Designing an antibody Fv against a Burkholderia ubonensis tectonin domain-containing protein

The target, a tectonin domain-containing protein from Burkholderia ubonensis, possibly one domain of it: MSTGTSWVELPGAANDIGVGSDGSVWVTDTNKVGGGFGIYRWNGTGWDNVSGGAVNISVSPNGLPWVVNSEGAIYRRA

The starting Fv, with heavy and light chains each numbered sequentially: VH: QVQLVQSGAEVKKPGSSVKVSCKASGYSIKDFIMHWVRQAPGQGLEWIGWIDPLDGDTEYNEKFKGKATITADESTNTAYMELSSLRSEDTAVYYCARQDYHRELDYWGQGTLVTVSS VL: DIQMTQSPSTLSASVGDRVTITCRSSQSVLNGLGHNLLEWYQQKPGKAPKLLIYKASKLQSGVPARFSGSGSGTEFTLTISSLQPDDFATYYCFQSRSSPFTFGQGTKVEVK

Predicted structure:
């Protein structure tokens, strides 16, 4: 019995991605802002830009991200 | 409220240098990239480069590499651009402009006229 | 390098006219997340540029609703639906998709 999986490509390109337990998807893009790269959240059909800059992103179970900026400082979105 | 205030007009001789300041108020410069843009008399706008004051990262238009040096001082909330080896074609108004997280230049300084003449 | 070409270079108009300015980029300004890194700036003589439109079509806070932007990729339009006396100025498009960041050459809107 075959149990193949398929991938669904979302629009866009990003440097990093995080997914929360609620299905929230957050990425950093490839365009520079203060402190790193732009931060975006998937809205179901596209990407919404939010404030801040980061070089890495991870998403907690509550659906909100934690980031590291270009200086190595750690922030969480509250 | 956000405001960018630049240093006053300068009259310089060829071969000299000038350092233009851009003092920010209403926000901390470490949080936003700062751009420099010039406008020669009667001409359009031309991008020079940017600095991220947080870590000192910069990017320059290749045309201005070796001509312009962009720096920032977080302690005085001030960005700087130094122009070296001035020539008459460096005569222009020089603007600083803040980049927000949408990558738009949302606040601009009033401009600094640098005049280079014999 | 991405070259930005505006059309027309000069436009004579009267108060109340619908004004349309175009901007063409030599390469796409669409970023990897579907946002056009294209702005429109207004500049009056002796003043700093003022942001009107960002991401091709989003109106900056405090800018009158008669201003609108449209387009995607390489072709963009700034429209003033009913020109007002305050709108006689020079307009620049700007891309920040790829370094060096570049302005269009400008479009001067002047009294007919």
């Amino acid at each position: 019995m075959s149990t193949g999986t398929s991938w669904v490509e979302l629009p866009g390109a990003a440097n990093d991605i995080g997914v929360g337990s609620d299905g929230s998807v957050w990425v950093t893009d490839t365009n520079k802002v203060g402190g790193g790269f732009g931060i975006y959240r998937w809205n179901g059909t596209g990407w919404d830009n939010v404030s801040g800059g980061a070089v890495n992103i991870s998403v907690s179970p509550n659906g909100l991200p934690w980031v590291v900026n270009s200086e190595g400082a750690i922030y969480r979105r509250a | 409220q956000v405001q960018l205030v630049q240093s006053g007009a300068e009259v310089k001789k060829p071969g000299s240098s000038v350092k233009v300041s851009c003092k920010a108020s209403g926000y901390s410069i470490k949080d936003f990239i700062m751009h420099w843009v010039r406008q020669a008399p009667g001409q359009g706008l031309e991008w020079i480069g940017w600095i991220d004051p947080l870590d000192g990262d910069t990017e320059y238009n290749e045309k201005f590499k070796g001509k312009a040096t962009i720096t920032a001082d977080e302690s005085t909330n001030t960005a700087y651009m130094e122009l070296s080896s001035l020539r008459s074609e460096d005569t222009a108004v020089y603007y600083c402009a803040r980049q927000d997280y949408h990558r738009e230049l949302d606040y601009w300084g009033q401009g600094t006229l640098v005049t280079v003449s014999s | 390098d991405i070259q930005m070409t505006q059309s027309p270079s000069t436009l004579s108009a009267s108060v109340g006219d619908r004004v349309t300015i175009t901007c063409r980029s030599s390469q796409s300004v669409l970023n990897g997340l579907g946002h056009n890194l294209l702005e429109w700036y207004q500049q009056k003589p002796g003043k700093a540029p003022k942001l009107l439109i960002y991401k091709a079509s989003k109106l900056q806070s405090g800018v009158p609703a008669r201003f609108s932007g449209s387009g995607s990729g390489t072709e963009f339009t700034l429209t003033i639906s009913s020109l007002q006396p305050d709108d006689f100025a020079t307009y620049y498009c700007f891309q920040s998709r790829s370094s060096p960041f570049t302005f269009g050459q400008g479009t001067k809107v002047e009294v007919k």

All structures here are computed models, and all binding outcomes are predictions drawn from them, not measurements.

Problem: Is predicted binding preserved, improved or reduced following heavy p.Asp52Tyr?

Solution: Greatly reduced. In CDR-H2, Asp52 forms a salt bridge with target Lys32 and a hydrogen bond to the target's Gly35 backbone. The variant cannot be docked reliably, perhaps because tyrosine is bulky and uncharged. The starting design remains the parent sequence.

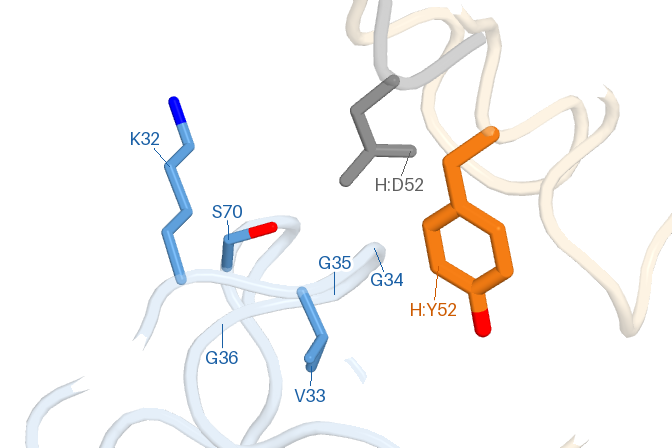
Heavy p.Asp52Tyr near target Lys32 and Gly35, with the old side chain gray, the new one orange and target residues blue. These views use one predicted model apiece and draw its polar contacts as dashes; the description keeps to bonds found in a majority of the models.

Problem: Is heavy p.Leu54Ile/light p.Lys55Asn predicted to give a stronger binder, a weaker binder or no change?

Solution: Essentially no change, so the parent sequence stays. Heavy Ile54 rests against target Glu71 as leucine does. Light position 55, in CDR-L2, loses its hydrogen bond to target Asn49, and light Asn31 loses one to target Asn31. These bonds may be dispensable here, or the mutations may offset each other.

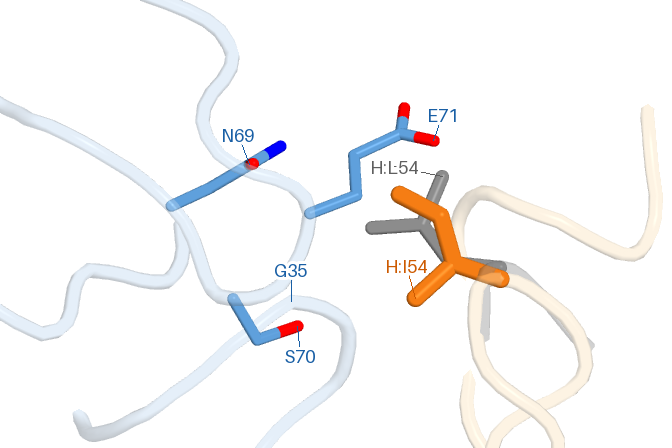
Heavy p.Leu54Ile beside target Gly35, Asn69, Ser70 and Glu71.

Problem: Where does heavy p.Asp52Arg/light p.Leu33Arg land in predicted binding, relative to the parent sequence?

Solution: Far below it, and no dependable model of the complex emerges. Heavy Arg52 would face target Lys32 with a like charge. Light Arg33 would bring charge into CDR-L1, where leucine nestles against target Gly12, Val27, Asp29, Tyr40 and Trp47. Either could be responsible, and neither is kept.

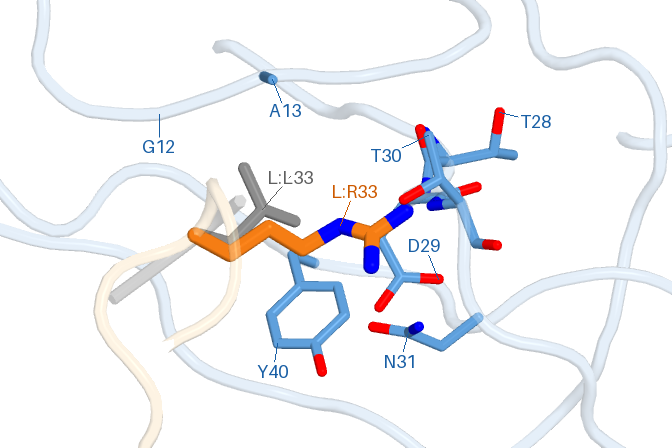
Light p.Leu33Arg laid onto the parent's pose, near target Gly12, Asp29 and Tyr40.

Problem: How does predicted binding shift, if at all, with heavy p.Tyr101Asn?

Solution: It shifts downward, and the mutation is dropped. This CDR-H3 tyrosine lies across target Asn49, Val50 and Ser51, whereas asparagine reaches only Ser51. Light Leu37 also slips off target Asn31. The broad ring probably supplies coverage that a small amide cannot.

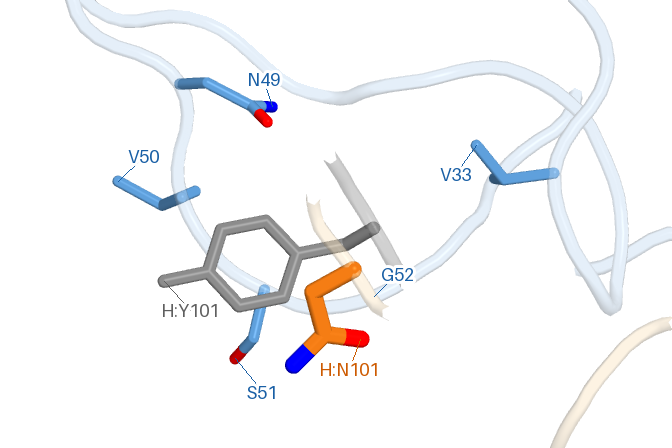
Heavy p.Tyr101Asn beside target Asn49, Val50 and Ser51.

Problem: Does light p.Asn31Ser/p.Arg97Pro represent an improvement in predicted binding?

Solution: No; it is about level, and the parent sequence stays. Serine gives up the hydrogen bond to target Asn31, and light Leu37 loses its contact there. Light position 97, in CDR-L3, only grazes that residue before and after. This parent seems to depend little on these contacts.

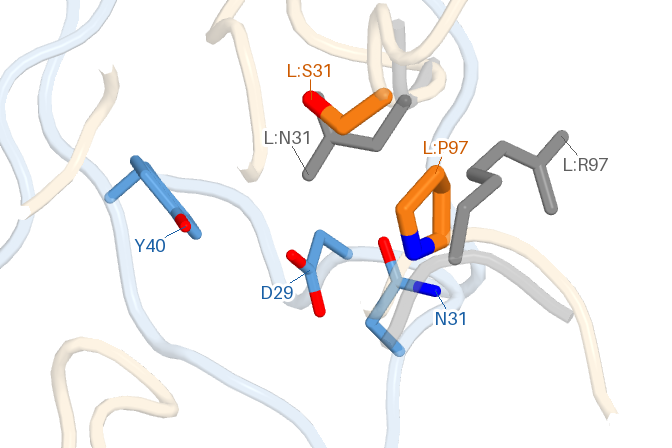
Light p.Asn31Ser/p.Arg97Pro near target Asp29, Asn31 and Tyr40.

Problem: Does heavy p.Arg103Tyr preserve, improve or reduce predicted binding?

Solution: It improves it, and the variant becomes the parent sequence. In CDR-H3, arginine leans on target Asn31 and Val33 and hydrogen-bonds to the Lys32 backbone. Tyrosine trades that bond for bonds to target Asp29 and Tyr40, keeps the packing and extends it to Tyr40. The light Arg97 backbone also gains a bond to target Asn31. A rigid ring tipped with a hydroxyl seems to suit this partly aromatic, partly polar site.

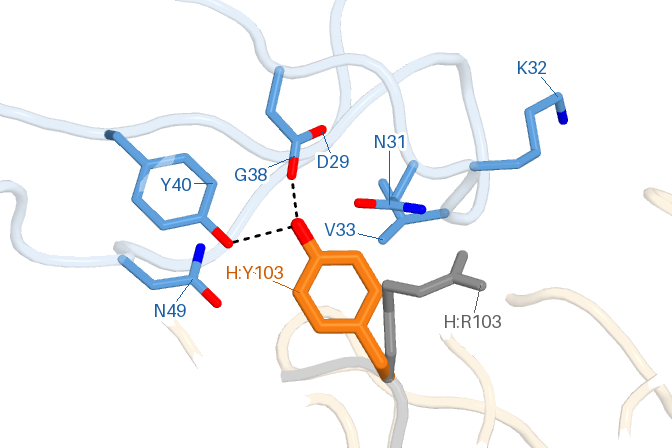
Heavy p.Arg103Tyr among target Asp29, Asn31, Val33 and Tyr40.

Problem: On this parent, which bin does the prediction choose for heavy p.Asp52Tyr: stronger binder, weaker binder or no change?

Solution: Weaker binder, so aspartate stays. Tyrosine now settles against target Gly34 and Gly35 and keeps the backbone bond, but the Lys32 salt bridge is gone. Heavy Ile33 loses target Gly34, and light Leu33 loses target Gly12. The new packing apparently cannot replace the charge pair.

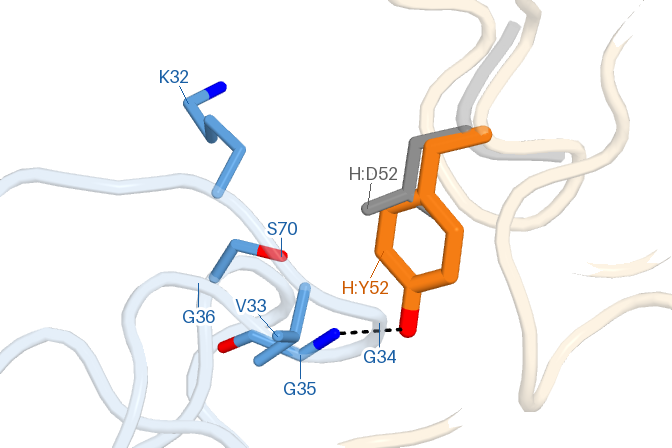
Heavy p.Asp52Tyr beside target Lys32, Gly34 and Gly35.

Problem: Where is heavy p.Phe32His/light p.Lys55Phe predicted to land relative to the parent sequence?

Solution: Below it, and the pair is discarded. Heavy position 32, in CDR-H1, skims target Gly34 either way. Light Phe55 abandons target Asn49 and only brushes Tyr40. Heavy Tyr101 loses target Gly34, and light Asn31 loses a bond to target Tyr40. Since the round with light Asn55 tolerates losing the Asn49 bond, that loss alone may not explain the decline.

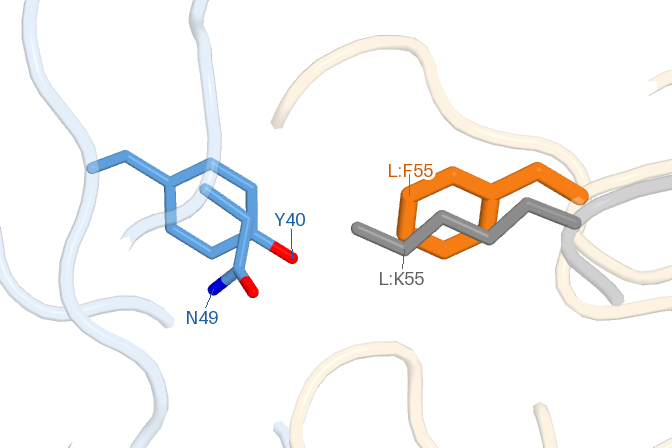
Light p.Lys55Phe near target Tyr40 and Asn49.

Problem: Which way, if any, does predicted binding move with heavy p.Tyr103Ser/light p.Asn31Asp?

Solution: Sharply downward, so the parent sequence stands. Serine gives up the tyrosine's hydrogen bonds and nearly all its packing. Light Asn31, which in this parent bonds to target Asp29, Asn31 and Tyr40, becomes an aspartate that keeps only the Asn31 bond and sits near Asp29's negative charge. Lost bulk and repulsion may both contribute.

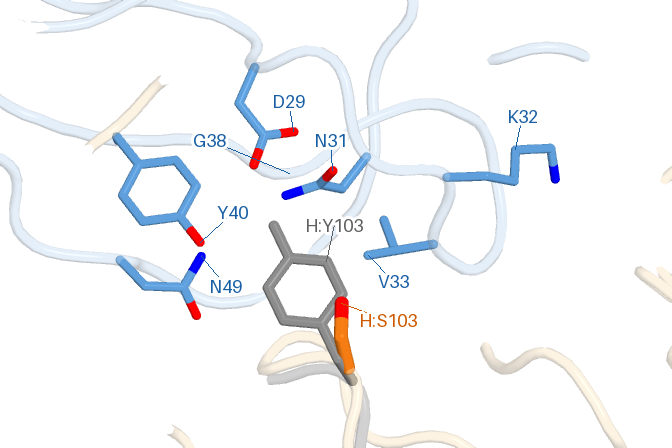
Heavy p.Tyr103Ser among target Asp29, Asn31, Val33 and Tyr40.

Problem: Is light p.Asn31Ser on its own a predicted improvement?

Solution: No, a regression, and asparagine stays. Serine loses the bonds to target Asp29, Asn31 and Tyr40. The same mutation is tolerated alongside light Pro97 in the starting design, where asparagine bonds only to target Asn31. With heavy Tyr103 present, the amide appears to have more to lose.

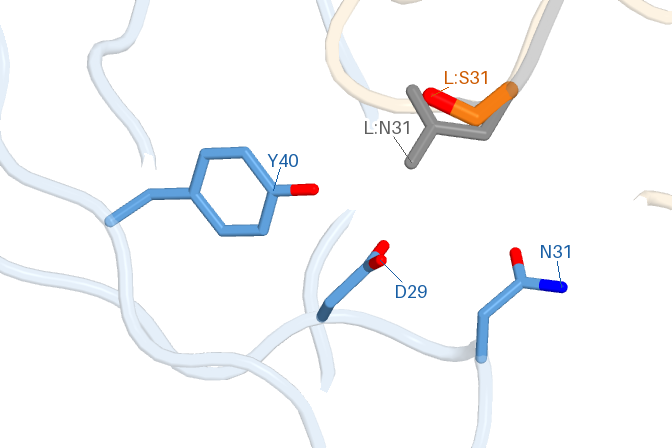
Light p.Asn31Ser facing target Asp29, Asn31 and Tyr40.

Problem: Following heavy p.Gln99Leu/light p.Leu37Met, is modelled binding preserved, improved or reduced?

Solution: Reduced, and neither is kept. Leucine's side chain cannot reproduce heavy Gln99's hydrogen bond to the target Lys32 backbone, and light Met37 finds no lasting contact where leucine meets target Asn31. Heavy Tyr103 also loses target Tyr40, and light Asn31 loses target Asp29, suggesting that the disturbance spreads.

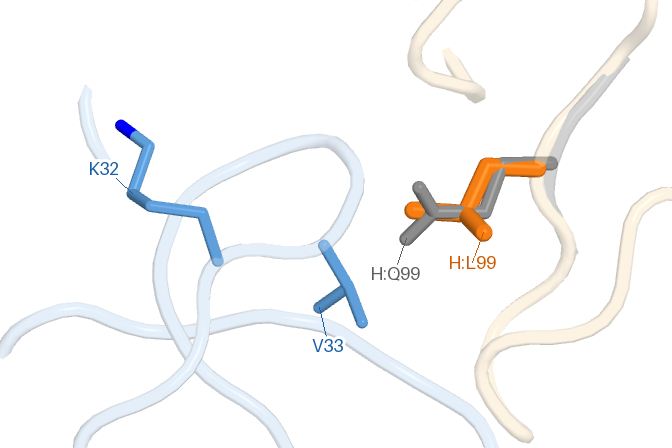
Heavy p.Gln99Leu beside target Lys32 and Val33.

Problem: Sort heavy p.Phe32Tyr/p.Asp52Asn by its prediction: stronger binder, weaker binder or no change?

Solution: Weaker binder, leaving the parent sequence in place. Heavy position 32 still only skims target Gly34. Heavy Asn52 is close to aspartate in shape, yet loses both the Lys32 salt bridge and the Gly35 bond. The missing charge is the likely cause, though this round does not isolate it.

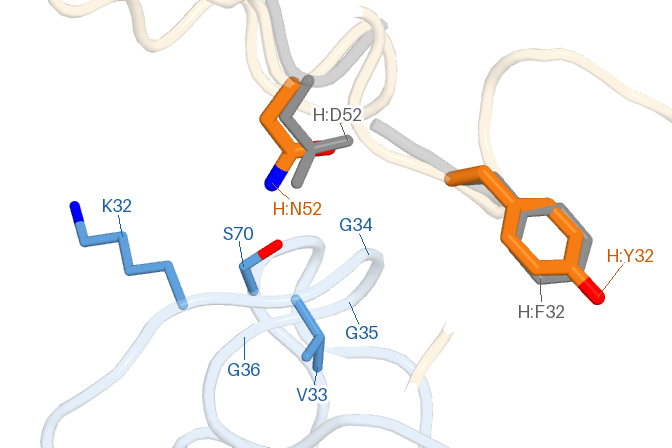
Heavy p.Asp52Asn/p.Phe32Tyr near target Lys32, Gly34 and Gly35.

Problem: Relative to the parent sequence, where does the prediction place heavy p.Leu54Tyr/light p.Asn31His?

Solution: Far below it, so both are dropped. Heavy Tyr54 keeps target Glu71, adds packing on Gly35 and Asn69, and hydrogen-bonds to Asn69. However, light His31 exchanges bonds to target Asp29 and Tyr40 for one to Thr30, and heavy Tyr101 shifts from target Val33, Gly34 and Gly52 toward Asn49. The losses seem to outweigh the local gains.

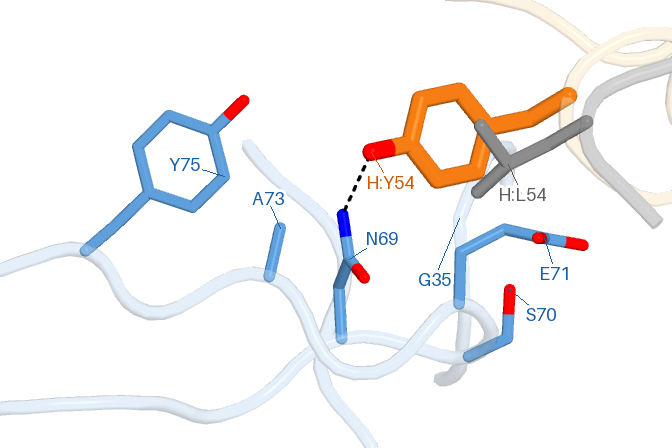
Heavy p.Leu54Tyr near target Gly35, Asn69 and Glu71.

Problem: How, if at all, is binding expected to shift with heavy p.Asp31Thr/p.Leu54Ile?

Solution: It shifts upward, and both mutations enter the parent sequence. Heavy position 31 stays at the fringe of target Gly34, while Ile54 adds target Gly34 and Gly35 to its Glu71 contact. Heavy Lys30 gains a salt bridge with target Glu71, and heavy Asp52 now meets Gly34. Removing a neighboring acid may free Lys30, but neither mutation is tested alone.

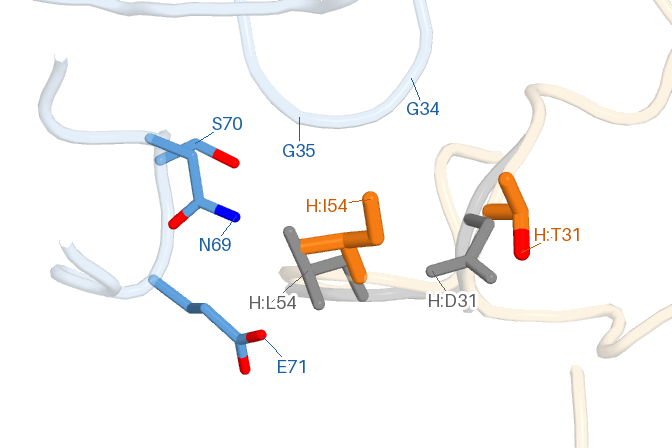
Heavy p.Asp31Thr/p.Leu54Ile near target Gly34, Gly35 and Glu71.

Problem: Does light p.Leu33Val/p.Leu37Asp improve predicted binding?

Solution: No, it is a large regression and is set aside. The shorter valine retains target Tyr40 and Trp47 but no longer reaches Gly12, Val27 or Asp29. Light Asp37 swaps packing on target Asn31 for a hydrogen bond, and heavy Tyr101 and Tyr103 both lose some packing. New polar bonds apparently do not repay the lost hydrophobic surface.

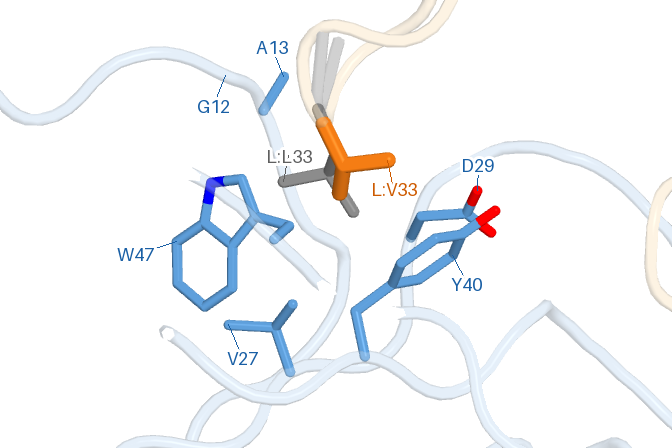
Light p.Leu33Val near target Val27, Tyr40 and Trp47.

Problem: Is expected binding preserved, improved or reduced by heavy p.Tyr103Phe/light p.Leu37Trp?

Solution: Greatly reduced, so the parent sequence holds. Lacking the hydroxyl, heavy Phe103 loses the bonds to target Asp29 and Tyr40 and merely grazes Lys32. Light Trp37 still contacts target Asn31, but light Asn31 loses all its hydrogen bonds to the target. The missing hydroxyl, crowding by tryptophan, or both could be the cause.

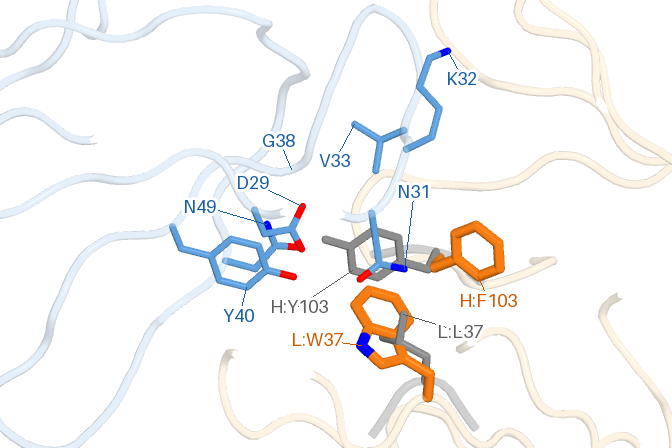
Heavy p.Tyr103Phe/light p.Leu37Trp near target Asp29, Asn31 and Tyr40.

Problem: Which predicted bin fits heavy p.Ile33Leu/light p.Gly32Asn: stronger binder, weaker binder or no change?

Solution: Stronger binder, and both are kept. Heavy Leu33 covers target Lys32, Val33 and Gly34 just as isoleucine does. Light Asn32 preserves glycine's backbone bond to target Ala13, while adding packing there and a hydrogen bond to Thr30. Light Leu33 loses target Gly12. The new amide plausibly helps, although the pairing leaves the credit uncertain.

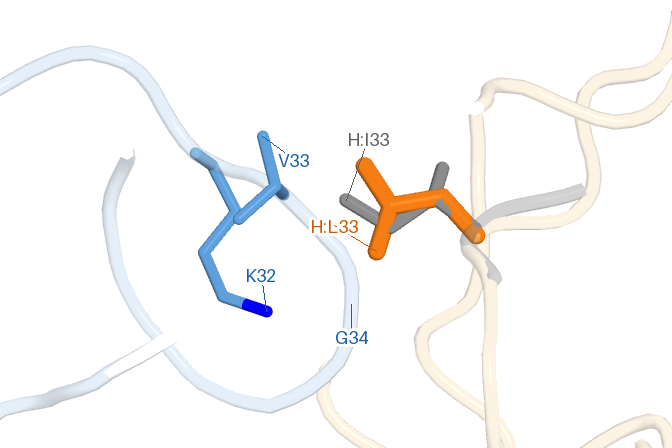
Heavy p.Ile33Leu against target Lys32, Val33 and Gly34.

The best design overall carries heavy p.Asp31Thr/p.Ile33Leu/p.Leu54Ile/p.Arg103Tyr and light p.Gly32Asn. Its interface is modelled with confidence, and it is predicted to bind far better than the start.

Its sequence is: VH: QVQLVQSGAEVKKPGSSVKVSCKASGYSIKTFLMHWVRQAPGQGLEWIGWIDPIDGDTEYNEKFKGKATITADESTNTAYMELSSLRSEDTAVYYCARQDYHYELDYWGQGTLVTVSS VL: DIQMTQSPSTLSASVGDRVTITCRSSQSVLNNLGHNLLEWYQQKPGKAPKLLIYKASKLQSGVPARFSGSGSGTEFTLTISSLQPDDFATYYCFQSRSSPFTFGQGTKVEVK

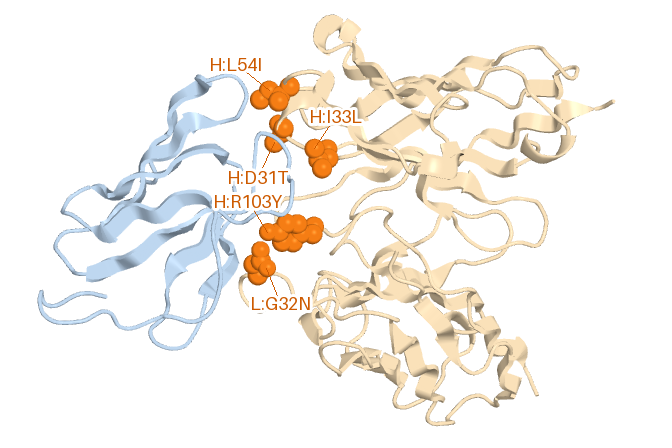
The whole final complex, target pale blue and binder pale orange, with side chains that differ from the start as orange spheres.

What, then, does this target want? Around target Asp29, Asn31 and Tyr40, the predictions favor a hydroxyl-bearing ring at heavy 103 and a neutral amide at light 31. They favor an acid at heavy 52 facing target Lys32, with heavy Gln99 bonding to that lysine's backbone. Heavy Tyr101 provides broad aromatic coverage near target Ser51, light Leu33 fills the patch by target Val27, Tyr40 and Trp47, and light Leu37 rests on target Asn31. On evidence from paired mutations, the predictions also favor leucine at heavy 33, isoleucine at heavy 54, a neutral heavy 31 beside Lys30, and asparagine at light 32.

They disfavor removing or reversing the charge at heavy 52, shrinking heavy Tyr101, and replacing light Asn31 once heavy Tyr103 is present. Variants that lose the Tyr103 hydroxyl, or that shorten or charge light Leu33, are also predicted to bind much more weakly, though each carries a second mutation.